The target is chorismate mutase from Photobacterium damselae.

Target sequence: MGNIILIFLLSAVTWPSHADELSNKIFNKINERMSLMPDVAIYKANNNLPIEDLEREALILKVSTSISEKRGLDVKSYQIFLGSLISSAKTIQYRVRAESASNKKDRLIARDLKAMVRPELLRLGDEINKDIYEYLRSGRNFSDCQYEYFKQIVTNPYLKESDKTVIFEALKQVRLKA

Starting binder sequence: GVTAEELREELKNLLAEDNPEDFFEKAEAFYDYIMDVLEENEDGDEELDEAIDAALSALLFPDDL

Structure prediction before any mutation:
């Protein structure tokens, strides 16, 4: 009785690709975004600004609910992924600050936050979110076989392998809105 | 109502703020503004919807995280 629906659901499952060009594109954008975090850390240090801003992060949480609904992503799973990116961004910034303090630098040099860094952070963030939606909508998913490609692409010197594992595990859990 | 061009101009003005404390205050107010605009855009003006999406994305992926 009624197994036609089960067969249809099984036939809709696509085989995930280990060398999927679309997933590598997403990994490259994550890496690019993380590569801007040293510039952010230097700007904050030069202006005596804290790295952590919990009120700003609370606003990000509110926004994530709204944009997940608009773009068709499951709120909870997307917020966990976003949280992993925020945590990694802060980790990079803290490690840059610690390195700078131990080296007793006379001054720090960063790309212009407003003219160079901010436009790229905004573009990359938007594209990561949209690309994840389109990837999942096409019937693809992120799986363990892609982790080696993720590690090869996400090469930020301030991220440890454990940091990369947290990001990738959260990315695997992102789902479309029910 | 609010047009896509008006929303984009407000986003541009927010992103031009150099003072981090003023930026955060304006970003919170801007989110509330976006939510009001989104609620009013129930009929789905496509250009306005794209501007709302871009504004939310800018607040989601901030220039400092």
């Amino acid at each position: 009785m009624g197994n036609i629906i089960l067969i249809f659901l099984l036939s809709a499952v696509t085989w995930p690709s280990h060398a999927d060009e679309l997933s590598n594109k997403i990994f490259n954008k994550i890496n690019e975004r993380m590569s801007l975090m040293p510039d952010v850390a230097i700007y904050k240090a030069n202006n005596n600004l804290p790295i952590e801003d919990l009120e700003r992060e609370a606003l990000i949480l509110k926004v994530s609910t709204s944009i997940s609904e608009k773009r068709g992503l499951d709120v909870k799973s997307y917020q966990i992924f976003l949280g992993s990116l925020i945590s990694s961004a802060k980790t990079i910034q803290y490690r840059v600050r610690a390195e700078s303090a131990s080296n007793k630098k006379d001054r720090l040099i960063a790309r212009d936050l407003k003219a160079m860094v901010r436009p790229e952070l905004l573009r990359l963030g938007d594209e990561i979110n949209k690309d994840i939606y389109e990837y999942l909508r096409s019937g693809r998913n992120f799986s363990d076989c892609q982790y080696e490609y993720f590690k090869q692409i996400v090469t930020n010197p301030y991220l440890k392998e454990s940091d990369k594992t947290v990001i990738f595990e959260a990315l695997k859990q992102v789902r479309l809105k029910a | 109502g609010v047009t896509a061009e008006e929303l984009r101009e407000e986003l541009k003005n927010l992103l031009a703020e150099d003072n981090p404390e003023d930026f955060f205050e304006k970003a919170e107010a801007f989110y509330d503004y976006i939510m009001d605009v989104l609620e009013e855009n129930e009929d789905g003006d496509e250009e306005l919807d794209e501007a709302i999406d871009a504004a939310l994305s800018a607040l989601l992926f901030p220039d400092d995280l």

All structures and binding outcomes here are computed predictions, not measurements.

## Variant 1: positions 24 and 59

Where does the F24Y/L59M variant stand relative to the running best, at this point the starting design? Far behind in predicted binding. Binder F24, in helix 2, rests against target E55 and R56, and binder L59, in helix 3, meets target V63. The variant has no reliably modelled placement, so the loss cannot be traced to either the added hydroxyl or the more flexible methionine.

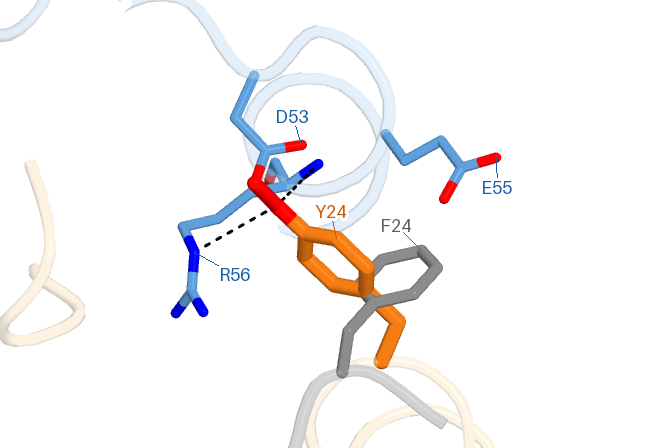
F24Y near target D53, E55 and R56, with the old side chain gray, the new one orange and target residues blue. The close-ups each come from a single predicted structure, whose polar contacts are dashed; the text counts only contacts that most of the models share.

## Variant 2: positions 27 and 62

How does A27K/P62A fare against the target compared with the running best? It is predicted to fare worse, and it docks differently. Binder A27, in helix 2, only grazes target L59, whereas the long lysine lies against target I67. In helix 3, P62 contacts target R56 and I60, but alanine finds no lasting partner. Added bulk at one site or lost contact at the other could drive the rearrangement.

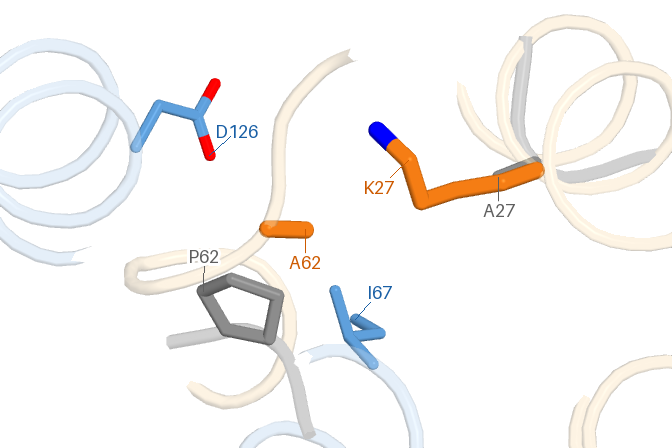
P62A and A27K with target I67 and D126, the old binder laid onto the new pose.

## Variant 3: positions 31, 53 and 56

Does Y31Q/D53S/L56M leave the binder binding better or worse? Far worse by prediction, with no dependable docking. Binder Y31, in helix 2, covers target L59, K62 and V63 and hydrogen-bonds to S66 and the K62 backbone. In helix 3, D53 forms a salt bridge with target R71, and L56 touches target S66 and I67. Giving up a ring and a charge while reshaping a neighbor may disturb too much at once.

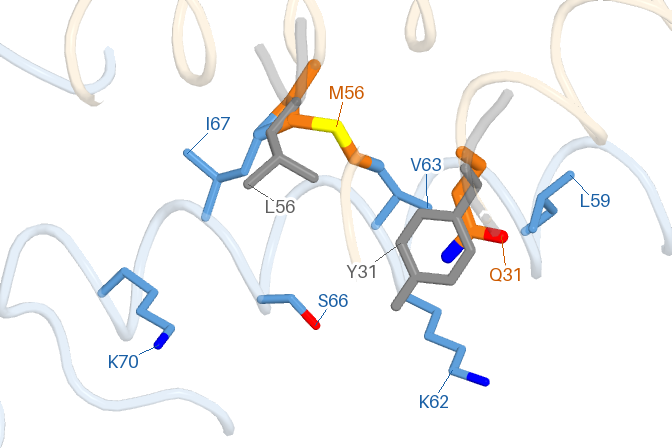
Y31Q and L56M with target L59, K62, V63, S66, I67 and K70.

## Variant 4: positions 16 and 31

Does the binder bind better with A16G/Y31R? No, it is predicted to bind far worse, and its placement is uncertain. Binder A16 only brushes target K114 and R118, but glycine could loosen helix 1. Arginine at binder position 31 replaces a flat ring with a positive charge where tyrosine meets target K62. Either effect could contribute, and the mutations carry no separate verdicts.

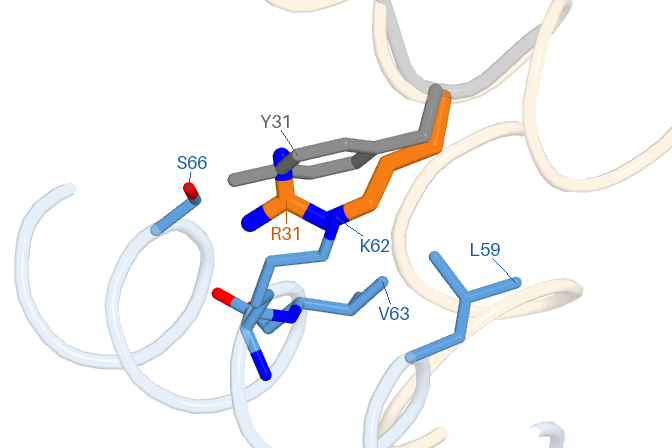
Y31R with target L59, K62, V63 and S66, the variant laid onto the earlier design's pose.

## Variant 5: positions 61 and 62

Where does F61I/P62V stand relative to the running best? Ahead in predicted binding. Near the end of helix 3, binder F61 contacts target R33, L82 and G125, while isoleucine instead settles against R118, L121 and L122. Binder V62 keeps the contact with target I60, adds L59 and forms a backbone hydrogen bond to R56. Replacing rigid proline may help this segment refit, although binder D63 loses its salt bridge with target R118. Both mutations are carried forward.

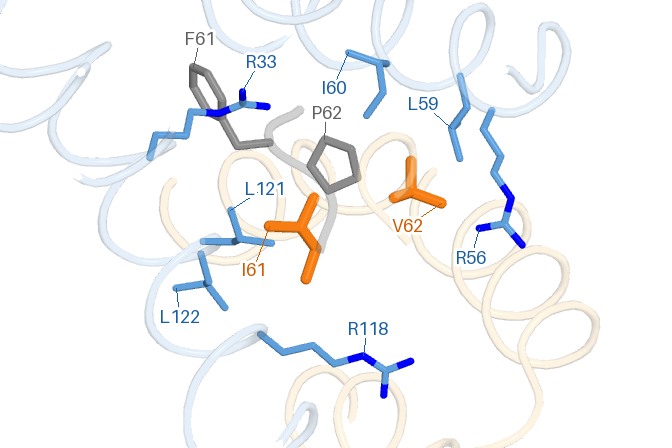
F61I and P62V with target R33, R56, L59, I60, R118, L121 and L122.

## Variant 6: position 64

How does D64F fare compared with the running best? Better, according to the prediction. Binder D64, at the tip of helix 3, now forms a salt bridge with target R33 but sits against nonpolar M37, V40 and L121. Phenylalanine touches the same residues without the charge pairing. Burying a ring probably suits this greasy patch more than burying a carboxylate, which is costly to strip of water. D64F joins the running best.

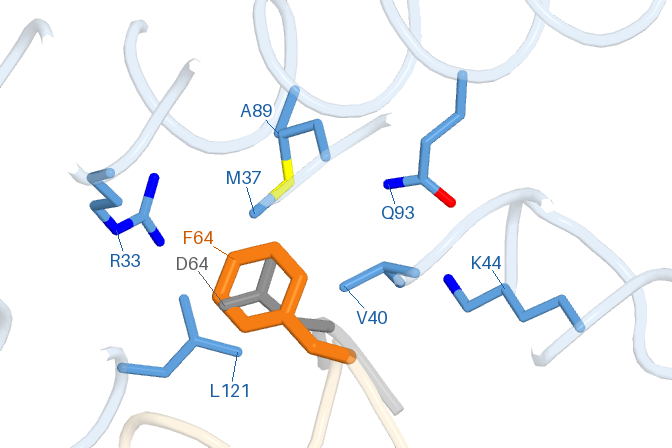
D64F with target R33, M37, V40, K44 and L121.

## Variant 7: positions 31, 63 and 65

Does Y31F/D63G/L65V leave binding better or worse? Neither; predicted binding looks about equal. Binder F31 keeps the ring contacts but cannot hydrogen-bond to target S66. G63 gives up the backbone hydrogen bond to target K44 and most contact with I60. Meanwhile, terminal V65 extends beyond target R118 to V40, Y43, L113 and L121, and hydrogen-bonds to R118 through the backbone. Gains and losses may cancel, and the running best stays.

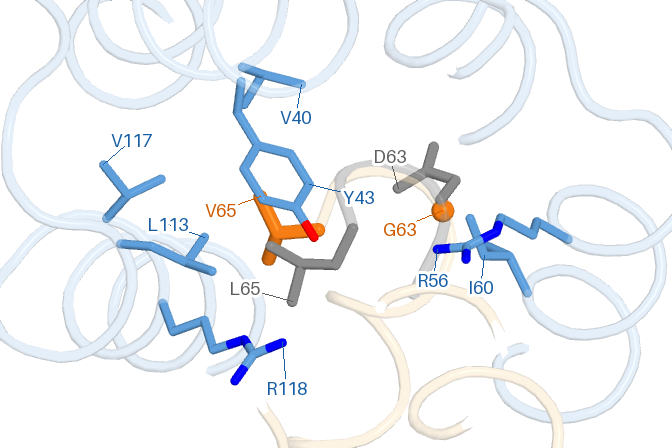
L65V and D63G with target V40, Y43, R56, I60, L113 and R118.

## Variant 8: positions 62 and 64

Does the binder bind better with V62A/F64L? No, the prediction is worse. Binder A62 retains target I60 but loses L59 and the backbone hydrogen bond to R56. Binder L64 retains target V40 and L121 but no longer reaches R33 or M37. Both replacements are nonpolar but smaller, so together they probably leave this surface less well filled.

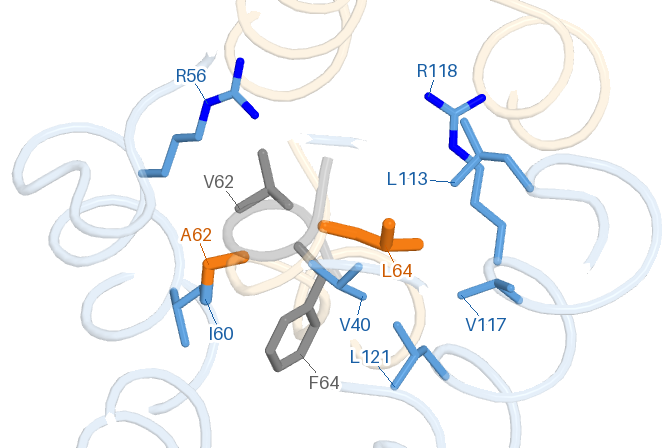
F64L and V62A with target V40, R56, I60, R118 and L121.

## Variant 9: positions 35, 64 and 65

Where does M35E/F64D/L65F stand relative to the running best? About level in predicted binding, so nothing is kept. Binder D64 loses the ring's contacts with target R33 and M37. However, F65 adds target Y43 and L113 and a backbone hydrogen bond to R56, while E35, in helix 2, turns a simple contact with target S66 into a hydrogen bond. These gains may offset the loss of F64.

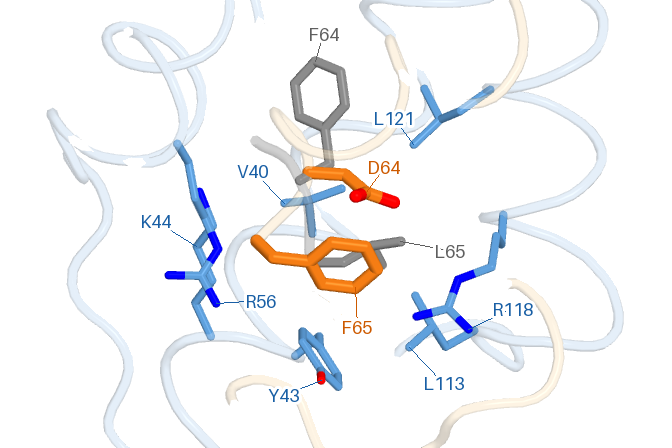
F64D and L65F with target V40, Y43, R56, L113, R118 and L121.

## Variant 10: positions 49 and 62

How does D49E/V62D fare against the target? Far worse than the running best, as modelled. In helix 3, binder E49 preserves the salt bridge with target K70. D62 gains one with target R118 but abandons valine's contacts with R56, L59 and I60. Nearby, binder D63 loses its hydrogen bond to target K44, and F64 leaves target L121. Position 62 is the likelier cause, with a new charge pair apparently failing to repay lost nonpolar contact.

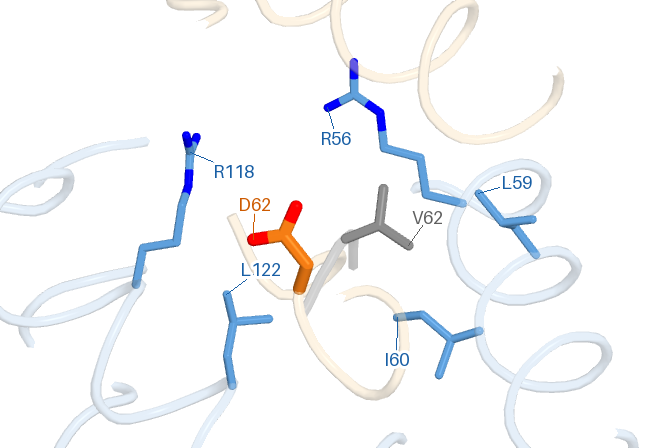
V62D with target R56, L59, I60, R118 and L122.

## Variant 11: positions 31 and 61

Does Y31L/I61Y leave binding better or worse? Worse, by prediction. Binder L31 still touches target L59, K62 and V63 but cannot hydrogen-bond to S66. Binder Y61 leaves target R118, L121 and L122 for G125 and D126, hydrogen-bonding to Y78 and, through the backbone, to R33. The new polar contacts seem insufficient to cover the combined losses, which include binder D53's salt bridge with target K70.

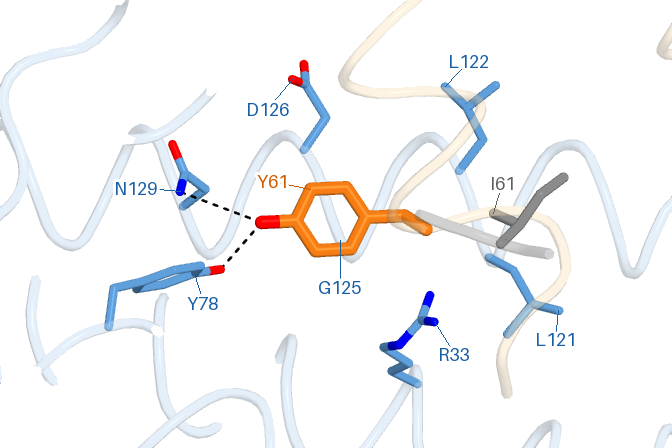
I61Y with target R33, Y78, L121, L122, G125 and D126.

## Variant 12: positions 53, 56 and 65

Does the binder bind better with D53M/L56F/L65F? Yes, it is predicted to. Binder D53 forms salt bridges with target K70 and R71 but lies close to the like-charged D126. Methionine removes that likely repulsion and lies along target I67, K70 and R71. Binder F56 adds target V63 to S66 and I67, while F65 touches target R118 just as leucine does. Broader nonpolar coverage by helix 3 plausibly explains the gain, though no mutation is isolated. All three are carried forward.

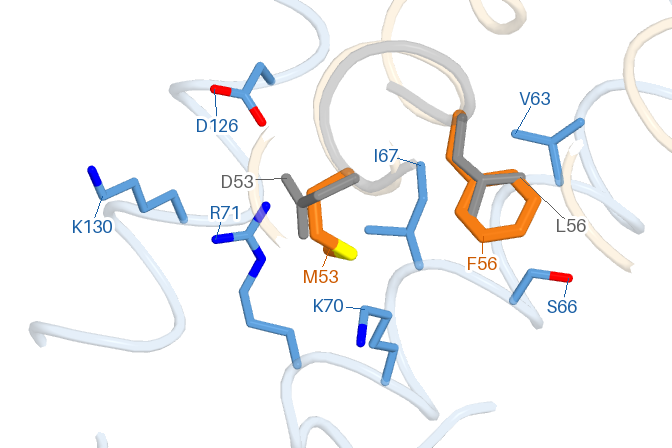
D53M and L56F with target V63, S66, I67, K70, R71 and D126.

## Variant 13: positions 12, 31 and 35

Where does K12E/Y31F/M35E stand relative to the running best? Far behind in predicted binding, without a trustworthy docked arrangement. Binder K12, in helix 1, has no persistent target contact, and M35 now only skims target S66. Y31F removes the hydroxyl that bonds to that serine. Since variants 7 and 9 accommodate Y31F and M35E respectively, the cause may be K12E, the combination or the changed background.

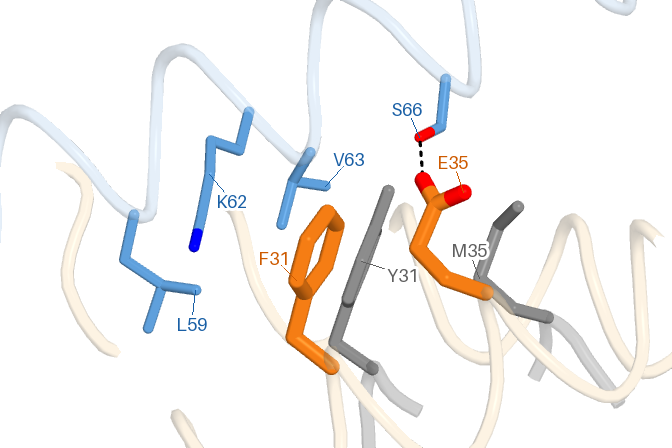
Y31F and M35E with target L59, K62, V63 and S66.

## Variant 14: positions 23, 56 and 59

How does F23L/F56D/L59I fare compared with the running best? Far worse in the prediction, which finds no convincing placement. Binder F23, in helix 2, makes only glancing contact with target R56, and binder L59 meets target V63. F56D is the most drastic change, putting a small charged group where a ring covers target V63, S66 and I67. It is the leading suspect, though the others may contribute.

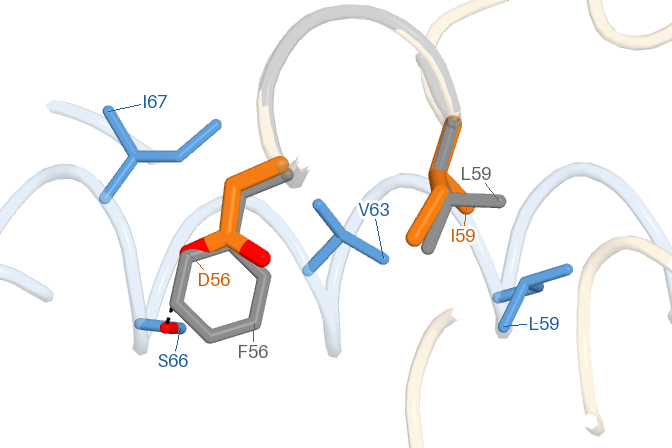
F56D and L59I with target L59, V63, S66 and I67.

## Variant 15: positions 12 and 31

Does K12E/Y31F leave binding better or worse? Far worse, as computed. Neither residue at binder position 12 holds a target contact, and F31 keeps target L59, K62 and V63, losing just the hydrogen bond to S66. That hardly explains so large a drop, given variant 7. The charge reversal might act indirectly, or the hydroxyl might matter more in this background.

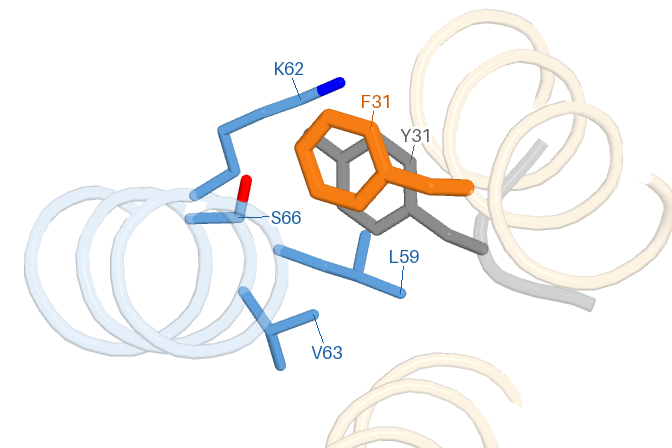
Y31F with target L59, K62, V63 and S66.

## Variant 16: position 25

Does the binder bind better with E25K? No, predicted binding is about the same. Binder position 25, in helix 2, makes no sustained target contact as either glutamate or lysine, which probably explains why reversing its charge matters so little. The running best is unchanged.

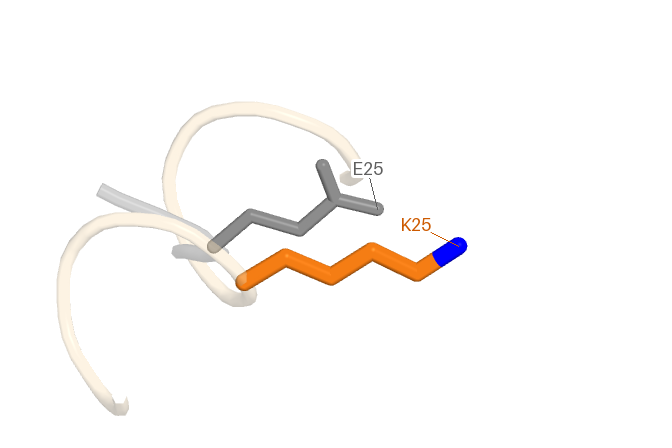
E25K, with no target residue close enough to be drawn.

## Variant 17: position 61

Where does I61F stand relative to the running best? Far behind in predicted binding. Restoring the starting phenylalanine moves this binder side chain from target R118, L121 and L122 to R33, L82, L85 and G125. Binder V62 also loses its contact and backbone hydrogen bond with target R56. Like tyrosine in variant 11, the ring occupies a different site, suggesting that compact isoleucine better seats the end of helix 3.

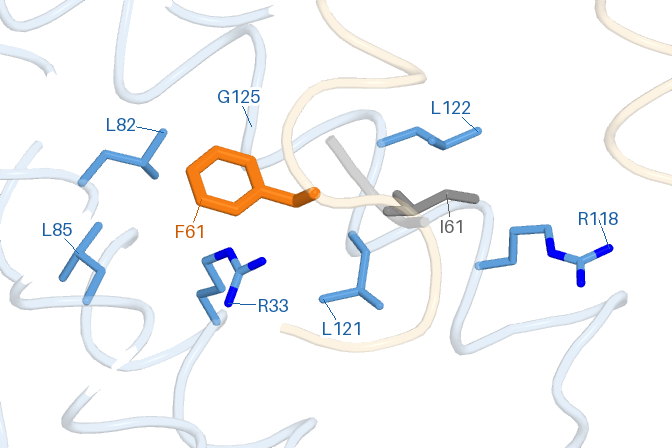
I61F with target R33, L82, L85, R118, L121, L122 and G125.

## What the target wants

The overall best is variant 12, carrying D53M/L56F/F61I/P62V/D64F/L65F. Its modelled interface is confident, and its predicted binding is far better than the starting design's.

Final binder sequence: GVTAEELREELKNLLAEDNPEDFFEKAEAFYDYIMDVLEENEDGDEELDEAIMAAFSALLIVDFF

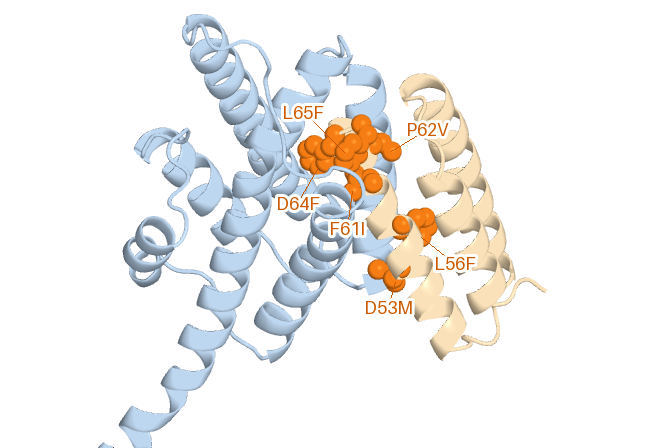
The whole final complex, with the target pale blue, the binder pale orange and side chains that differ from the start as orange spheres.

The predictions favor a largely nonpolar face on binder helix 3. Isoleucine at 61, against target R118, L121 and L122, and phenylalanine at 64, against M37, V40 and L121, each have support from a single mutation. Valine at 62 suits target R56, L59 and I60. M53 and F56, favored as part of a group, join binder L59 and L60 in covering the target helix around V63 and I67. Position 65 appears more tolerant.

On helix 2, the predictions favor keeping F24 against target E55, R56 and L59, and Y31 against L59, K62, V63 and S66, although neither is tested alone. Polar contacts border this core, pairing binder D18 with target K114, D49 with K70, and S57 with D126.

The predictions argue against rings at binder position 61 and, less directly, against alanine or aspartate at 62, charge at 56, and K12E together with Y31F. Across these variants, well-fitted nonpolar contact tends to count for more than an extra salt bridge.